Side-chain preferences of a minibinder against acetophenone carboxylase

The target is acetophenone carboxylase from a Deltaproteobacteria bacterium, possibly a single domain of the enzyme. Its site combines hydrophobic strand surfaces, neighbouring loops and a short helical stretch, with several charged residues. The binder is a helical protein of 92 residues.

Target sequence: MNHPLRENMDIATVDGADWIRCTRCQHRYCRADQDWRQFAKVRLLPPTQAGQLMSVLSGDYLLRQHYCPSCAVLLDTDFVEEKKNG

Starting binder: GNFSLEELQQLFFLRFAVYREKYGFSEEEFEEMKERYYQFLRKNAPDVFAFLYGGGTEEELEKEAEKLLKEYPSEESIEEAFMKFIEEFMNQ

Predicted structure:
């Protein structure tokens, strides 16, 4: 029994337990009550200097991407701030 | 354009940082904005959505990037598309 979680992952019951898995290759990341991001491959990319808009930012931002560790499909792209200060 | 895959991905997200800095959104507001962008792209720009969230391999994403560069040939065209999201976000 499968329940869609995102475009690239679902929740499947295997041997009486619910798992979050890759819809592309059926790799099981973790149990349904866990955070799948902790079980995915992570890339952190610094801000690019491509384009004029990057030059006006003062914050420390990173592009954080998650990939399936088995088949290497992109799961998520997020834009995160590295620090907070006053 | 001559943007790499990662540079193009960043260009679709960069405006979030500009907007957050301009208006001082809290962490909760910034996460809400990102969630609404996810839904906005899924509905209105499925090719950008697939490029950022769609579960593609590097090879598949490179092909999608080539297609997107034809549709968004400049940083200004990406900014114009992002401003449509901002108008919707601010008017809701």
């Amino acid at each position: 029994m499968n329940h869609p979680l995102r475009e690239n992952m679902d929740i499947a019951t295997v041997d009486g337990a619910d798992w979050i898995r890759c819809t592309r290759c059926q790799h099981r990341y973790c149990r349904a009550d866990q955070d799948w991001r902790q079980f995915a491959k992570v890339r952190l990319l610094p801000p690019t200097q491509a384009g004029q808009l990057m030059s006006v930012l003062s914050g420390d931002y990173l592009l954080r991407q998650h990939y399936c560790p088995s088949c290497a499909v992109l799961l998520d792209t997020d834009f995160v701030e590295e620090k907070k200060n006053g | 354009g001559n943007f790499s895959l990662e540079e193009l991905q960043q260009l679709f997200f960069l405006r979030f940082a500009v907007y957050r800095e301009k208006y001082g959104f809290s962490e909760e507001e910034f996460e809400e904005m990102k969630e609404r962008y996810y839904q906005f792209l899924r509905k209105n720009a499925p090719d950008v959505f697939a490029f950022l969230y769609g579960g593609g391999t590097e090879e598949e994403l490179e092909k999608e990037a080539e297609k997107l560069l034809k549709e968004y040939p400049s940083e200004e065209s990406i900014e114009e598309a992002f401003m449509k999201f901002i108008e919707e976000f601010m008017n809701q």

All structures and binding effects here are computed predictions, with no experimental measurement behind them. Each variant is made from the incumbent, the best design so far, and compared with it. Mutated residues always belong to the binder.

1. L14→E/A81→L alters a helix 1 leucine lying against target L53 and M54, and an alanine with no lasting contact. According to the prediction, this variant binds better, and it becomes the incumbent. E14 rests on target G51 and L53, and binder L52 gains a backbone hydrogen bond to target T77. L81 stays off the interface, so it could act through the fold, but neither mutation can be credited alone.

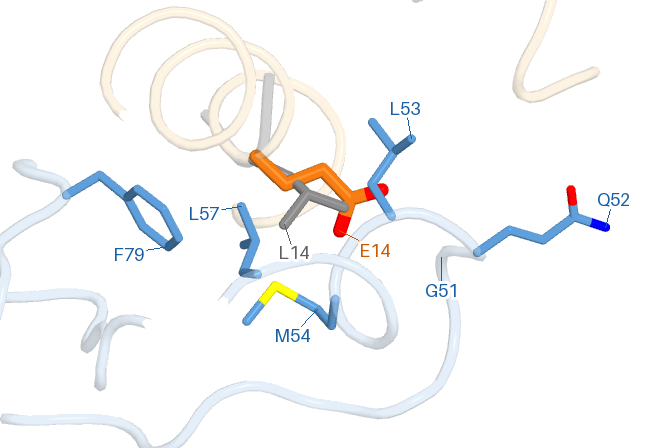
L14→E beside target G51, L53 and M54, with the old side chain gray, the new one orange and target residues blue. In every panel, a dashed line is a polar contact in that particular model; a bond that most other predictions lack is treated as absent in the text.

2. In E21→F/R42→Y/G56→W/L61→M, E21 hydrogen-bonds to target S58, G59 and Y61, R42 pairs with target E7, and G56 and L61 meet target L74. Compared with the incumbent, these mutations produce much looser predicted binding, and no reliable pose emerges. Phenylalanine cannot accept the glutamate's hydrogen bonds and tyrosine lacks the arginine's charge, so either may contribute.

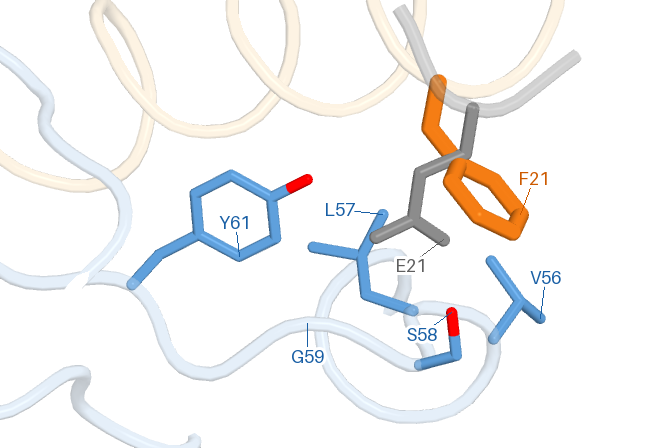
E21→F, overlaid on the incumbent's pose, near target S58, G59 and Y61.

3. F3→M/E31→Y replaces a loop phenylalanine resting on target A50 and a helix 2 glutamate close to the like-charged target D78. The change seems, in the model, to hurt. Neither new residue keeps a steady contact, and binder F13 leaves target L63. The lost packing may outweigh any relief of charge repulsion.

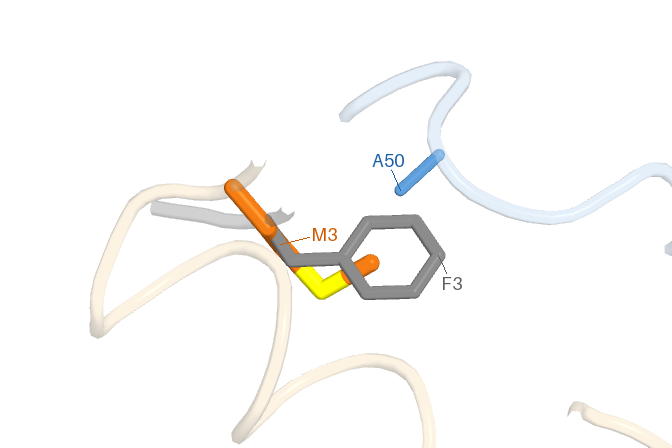
F3→M beside target A50.

4. L5→K/Q9→M/F16→L lies wholly in helix 1, where Q9 hydrogen-bonds to target Q65 and the other two have no regular partner. The binder's predicted hold is stronger, and the mutations are carried forward. M9 only grazes target L63, Q65 and L74, while K5 sits near the like-charged target R43. The benefit may be indirect, since binder E27 now pairs with target K83 and binder F30 meets target Y61.

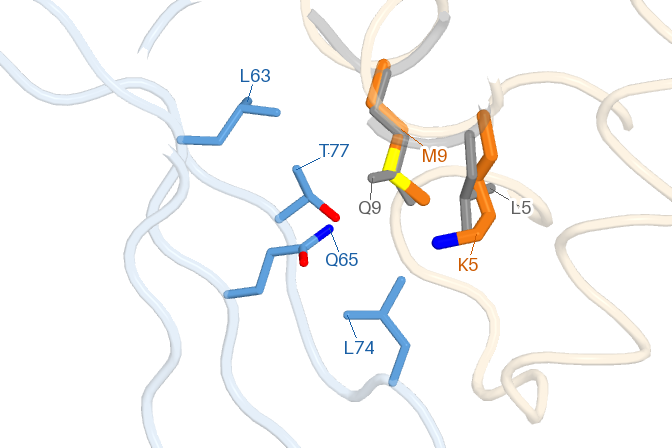
Q9→M and L5→K, with target L63, Q65, L74 and T77.

5. E14→L/L52→V/G56→L changes E14, now against target L53 and M54, and residues whose backbones bond to target T77 and L74, respectively. We would expect binding far weaker than the incumbent's. The complex cannot be placed with confidence. Branched side chains might disturb those backbone bonds, although the return to leucine at 14 could also matter.

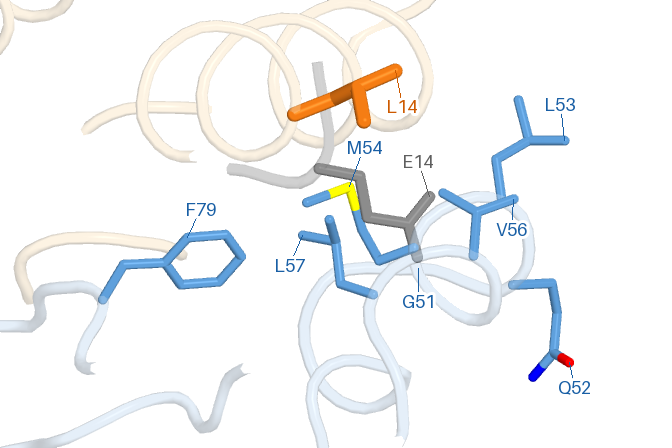
E14→L near target L53 and M54.

6. In F13→I/E14→D/E27→D/G55→N, F13 covers target L63, T77 and F79, E14 meets target L53 and M54, E27 pairs with target K83, and G55 bonds to the backbone of target L74. The prediction has this variant binding far worse, with no dependable pose. Isoleucine offers less surface than phenylalanine and aspartate less reach than glutamate, so several contacts may suffer together.

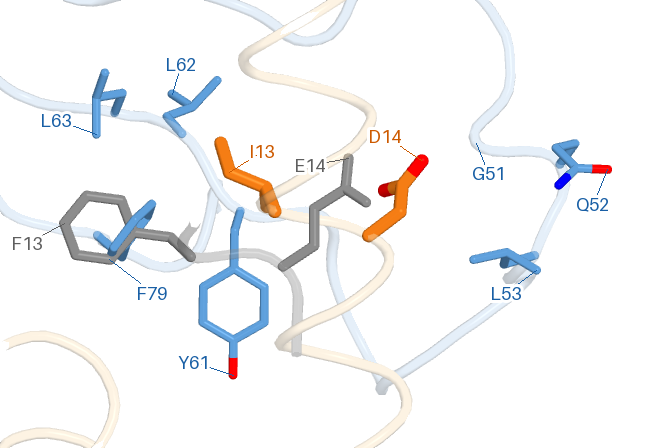
F13→I and E14→D near target L53, L63 and F79.

7. R15→L/E21→M/L52→Q affects R15's packing on target L53, E21's hydrogen bonds to target S58, G59 and Y61, and L52's backbone bonds to target T77. These mutations produce much looser computed binding, and the pose is uncertain. Methionine has roughly glutamate's reach but lacks its carboxylate, suggesting that length alone may not suffice at 21.

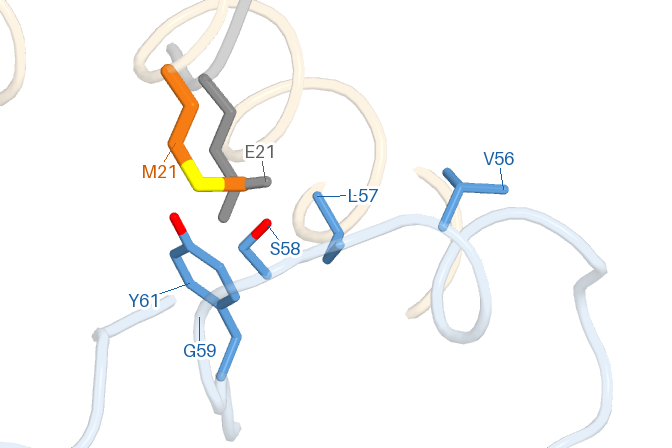
E21→M, overlaid on the incumbent's pose, near target S58, G59 and Y61.

8. In R15→A/A17→K/R42→I/A50→V, R15 touches target L53, A17 nestles among target L57, Y61 and F79, R42 pairs with target E7, and binder A50 has no steady partner. The change is predicted to hurt badly, leaving no credible complex. A long, charged lysine probably fits poorly in the hydrophobic space around A17, though the lost arginines offer other explanations.

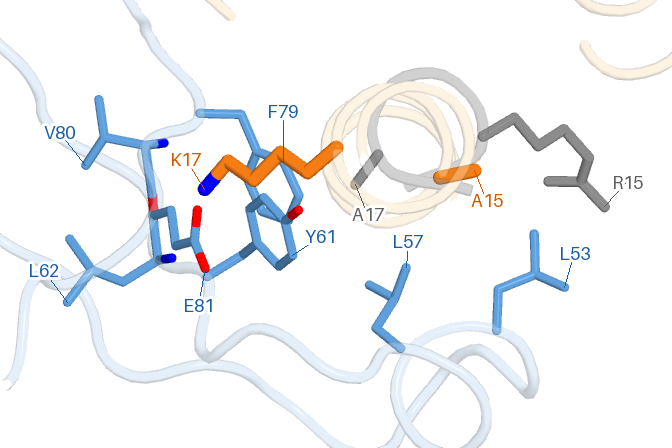
A17→K and R15→A, overlaid on the incumbent's pose, with target L53, L57, Y61 and F79.

9. E6→R/E21→P/F30→P replaces E6, against target L45, the hydrogen-bonding E21, and F30, against target Y61. The binder's modelled hold is far weaker, and its position is unresolved. Proline lacks a backbone amide hydrogen, so it may distort helices 1 and 2 as well as removing side-chain contacts.

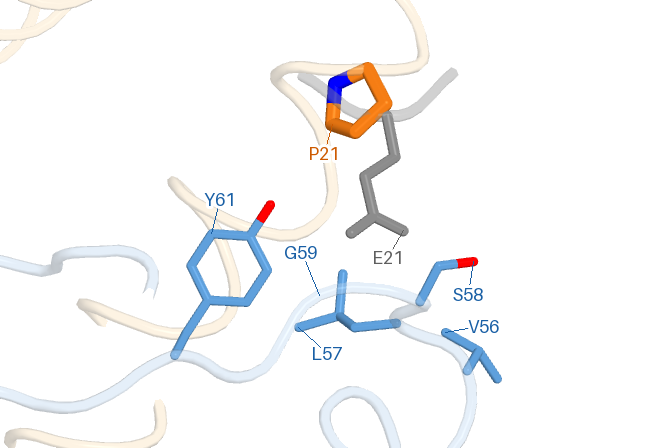
E21→P, overlaid on the incumbent's pose, near target S58, G59 and Y61.

10. In E7→A/R42→L/Y53→E, binder E7 lies on target T48 and A50, R42 pairs with target E7, and Y53 rests on target D76 while its backbone bonds to target N8. Expected binding falls far below the incumbent's, with no trustworthy pose. Losing a positive charge and adding a negative one near acidic target residues is a plausible cause.

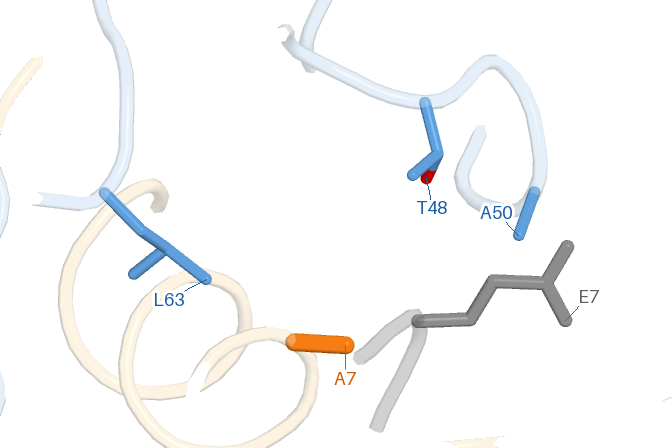
E7→A, overlaid on the incumbent's pose, with target T48, A50 and L63.

11. G1→S/E6→P/E28→K/I86→L changes E6, against target L45, and three residues without lasting contacts. According to the prediction, this variant binds better, and it becomes the incumbent. P6 merely brushes target L45 and L63, while binder Q10 gains target F79 in place of P47 and binder R20 hydrogen-bonds to target Y61. Proline is often tolerated in a helix's first turn and may stiffen it here, but its contribution is not isolated.

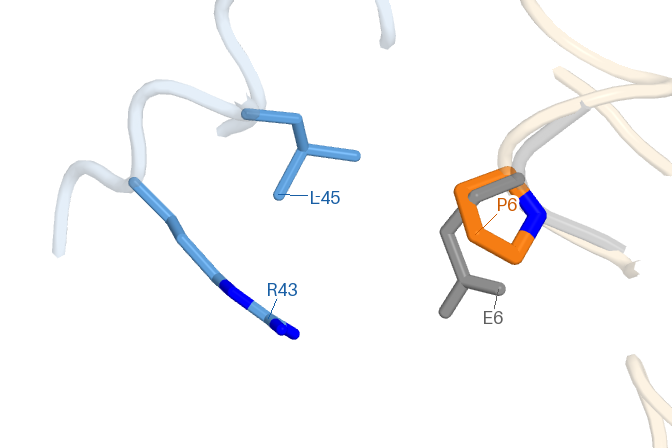
E6→P beside target R43 and L45.

12. F3→L/F13→Y alters the rings resting on target A50 and on target L63, T77 and F79, respectively. Against the incumbent, the pair produces looser predicted binding. L3 scarcely reaches A50, and Y13 bonds to the T77 backbone and meets target D78 but leaves L63. The new hydrogen bond apparently fails to repay the lost hydrophobic packing.

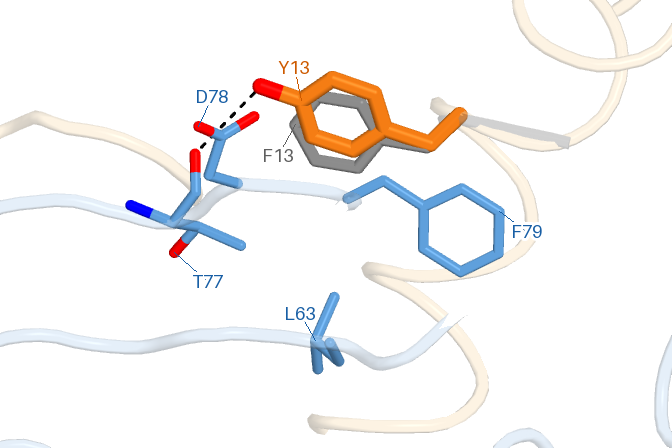
F13→Y with target L63, T77, D78 and F79.

13. E14→L/Y53→L replaces E14, against target L53 and M54, and binder Y53, which contacts target N8 and D76. In the model, the change seems to hurt greatly. Both leucines keep those contacts, although binder R20 loses its bond to target Y61 and binder Y38 leaves target R6. The contacts do not explain so large a decline.

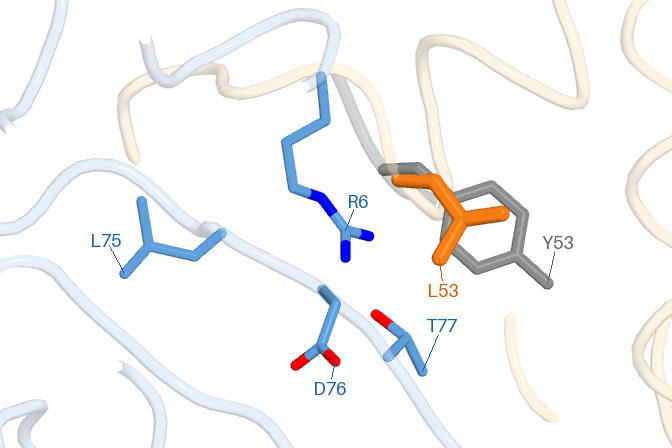
Y53→L near target R6, D76 and T77.

14. In E7→L/R20→H/F51→I, binder E7 lies on target T48 and A50, R20 bonds to target Y61 and E81, and F51 skims target L74. The predicted hold is weaker. L7 keeps only A50, I51 still skims L74, and binder Q10 loses T48. H20 hardly reaches its partners, probably because histidine is shorter than arginine and mostly uncharged.

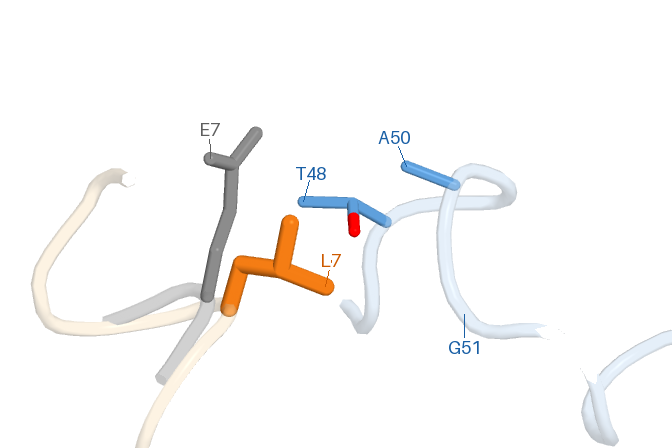
E7→L beside target T48, A50 and G51.

15. In L11→F/R42→I/G56→K, L11 grazes target G51, R42 pairs with target E7, and G56 bonds to the backbone of target L74. We would expect weaker binding than the incumbent's. F11 packs against target A50 and G51, but I42 loses the salt bridge and binder E75 leaves target G51 and Q52. These losses probably outweigh the new packing. K56 retains the backbone bond, which therefore does not require glycine.

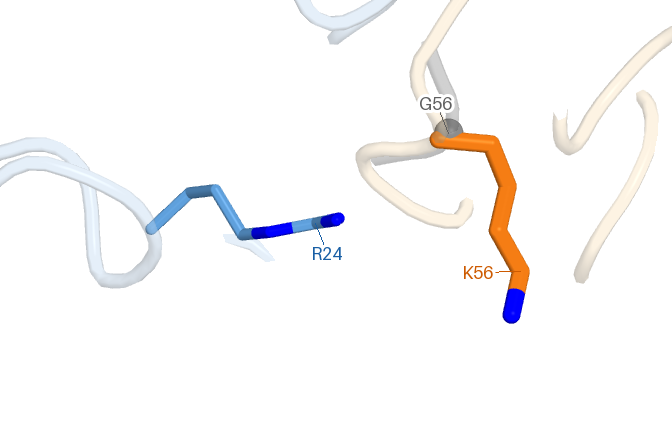
G56→K near target R24.

16. In F3→E/Q10→M/Y53→E/E75→M, F3 touches target A50, Q10 hydrogen-bonds to target T48, Y53 contacts target N8 and D76, and E75 bonds to the backbone of target Q52. This variant is predicted to bind far worse. E3 and M75 lose contact, and M10 trades its hydrogen bonds for packing on target P47, L63 and F79. Binder E53 gains a salt bridge to target R6, which apparently cannot offset these losses.

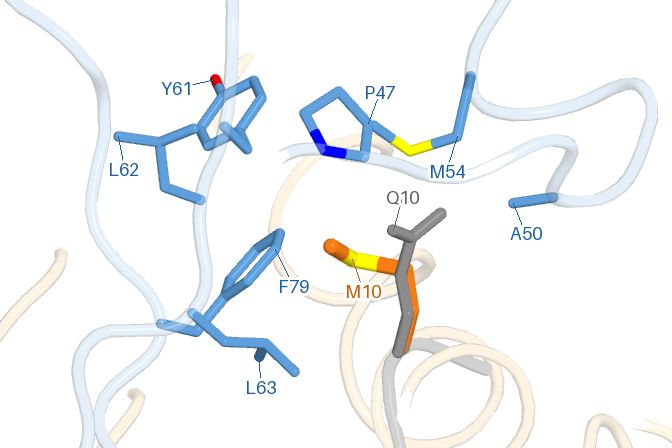
Q10→M with target P47, M54, L63 and F79.

17. F30→P/F51→M replaces F30, against target Y61, and F51, lightly touching target L74. The pair produces much looser computed binding, and the binder shifts. M51's backbone bonds to target Q65, but P30 loses contact, binder F13 leaves target L63, and binder R20 loses target E81. As in variant 9, proline may disrupt helix 2.

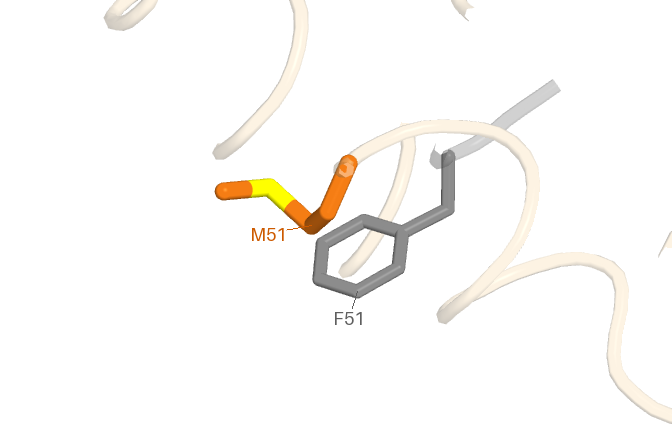
F51→M, with the old binder overlaid on the new pose and no target residue near enough to draw.

The best design is variant 11, which carries G1→S/L5→K/E6→P/Q9→M/L14→E/F16→L/E28→K/A81→L/I86→L. It is predicted to bind far better than the start, with a confidently modelled interface.

Final binder: SNFSKPELMQLFFERLAVYREKYGFSEKEFEEMKERYYQFLRKNAPDVFAFLYGGGTEEELEKEAEKLLKEYPSEESIEELFMKFLEEFMNQ

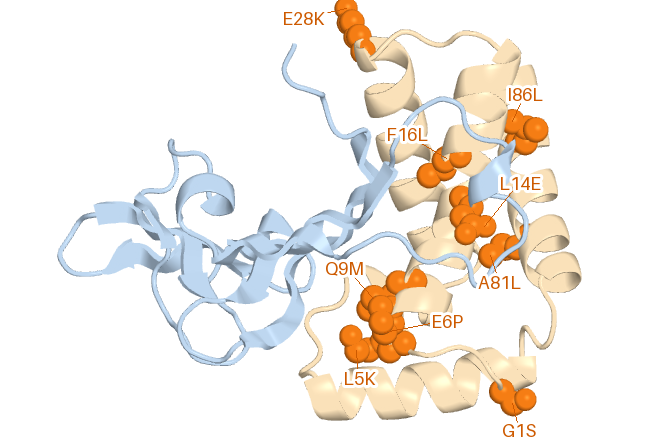
The final complex, with the target pale blue, the binder pale orange and side chains differing from the start as orange spheres.

Because every variant combines mutations, preferences at single positions remain inferences. The predictions favor a helix 1 that presents phenylalanine at 13 to target L63 and F79, small alanine at 17 and valine at 18 against target L57, and glutamate at 14 beside target L53 and M54. Binder F3 and F30 add aromatic packing on target A50 and Y61.

Around this core, the predictions favor polar side chains with sufficient reach: binder Q10 for target T48, R20 for target Y61 and E81, E21 for target S58, G59 and Y61, R42 for target E7, and E75 for target Q52. Binder L52, Y53, G55 and G56 supply backbone bonds to target T77, N8 and L74, and no variant altering them improves. The changes to avoid appear to be hydrophobic replacements of the polar anchors, loss of the phenylalanine packing, a large charged residue at 17, and proline at 21 or 30. The gains instead come from variants that keep these anchors and mostly alter the interface's margins or positions outside it.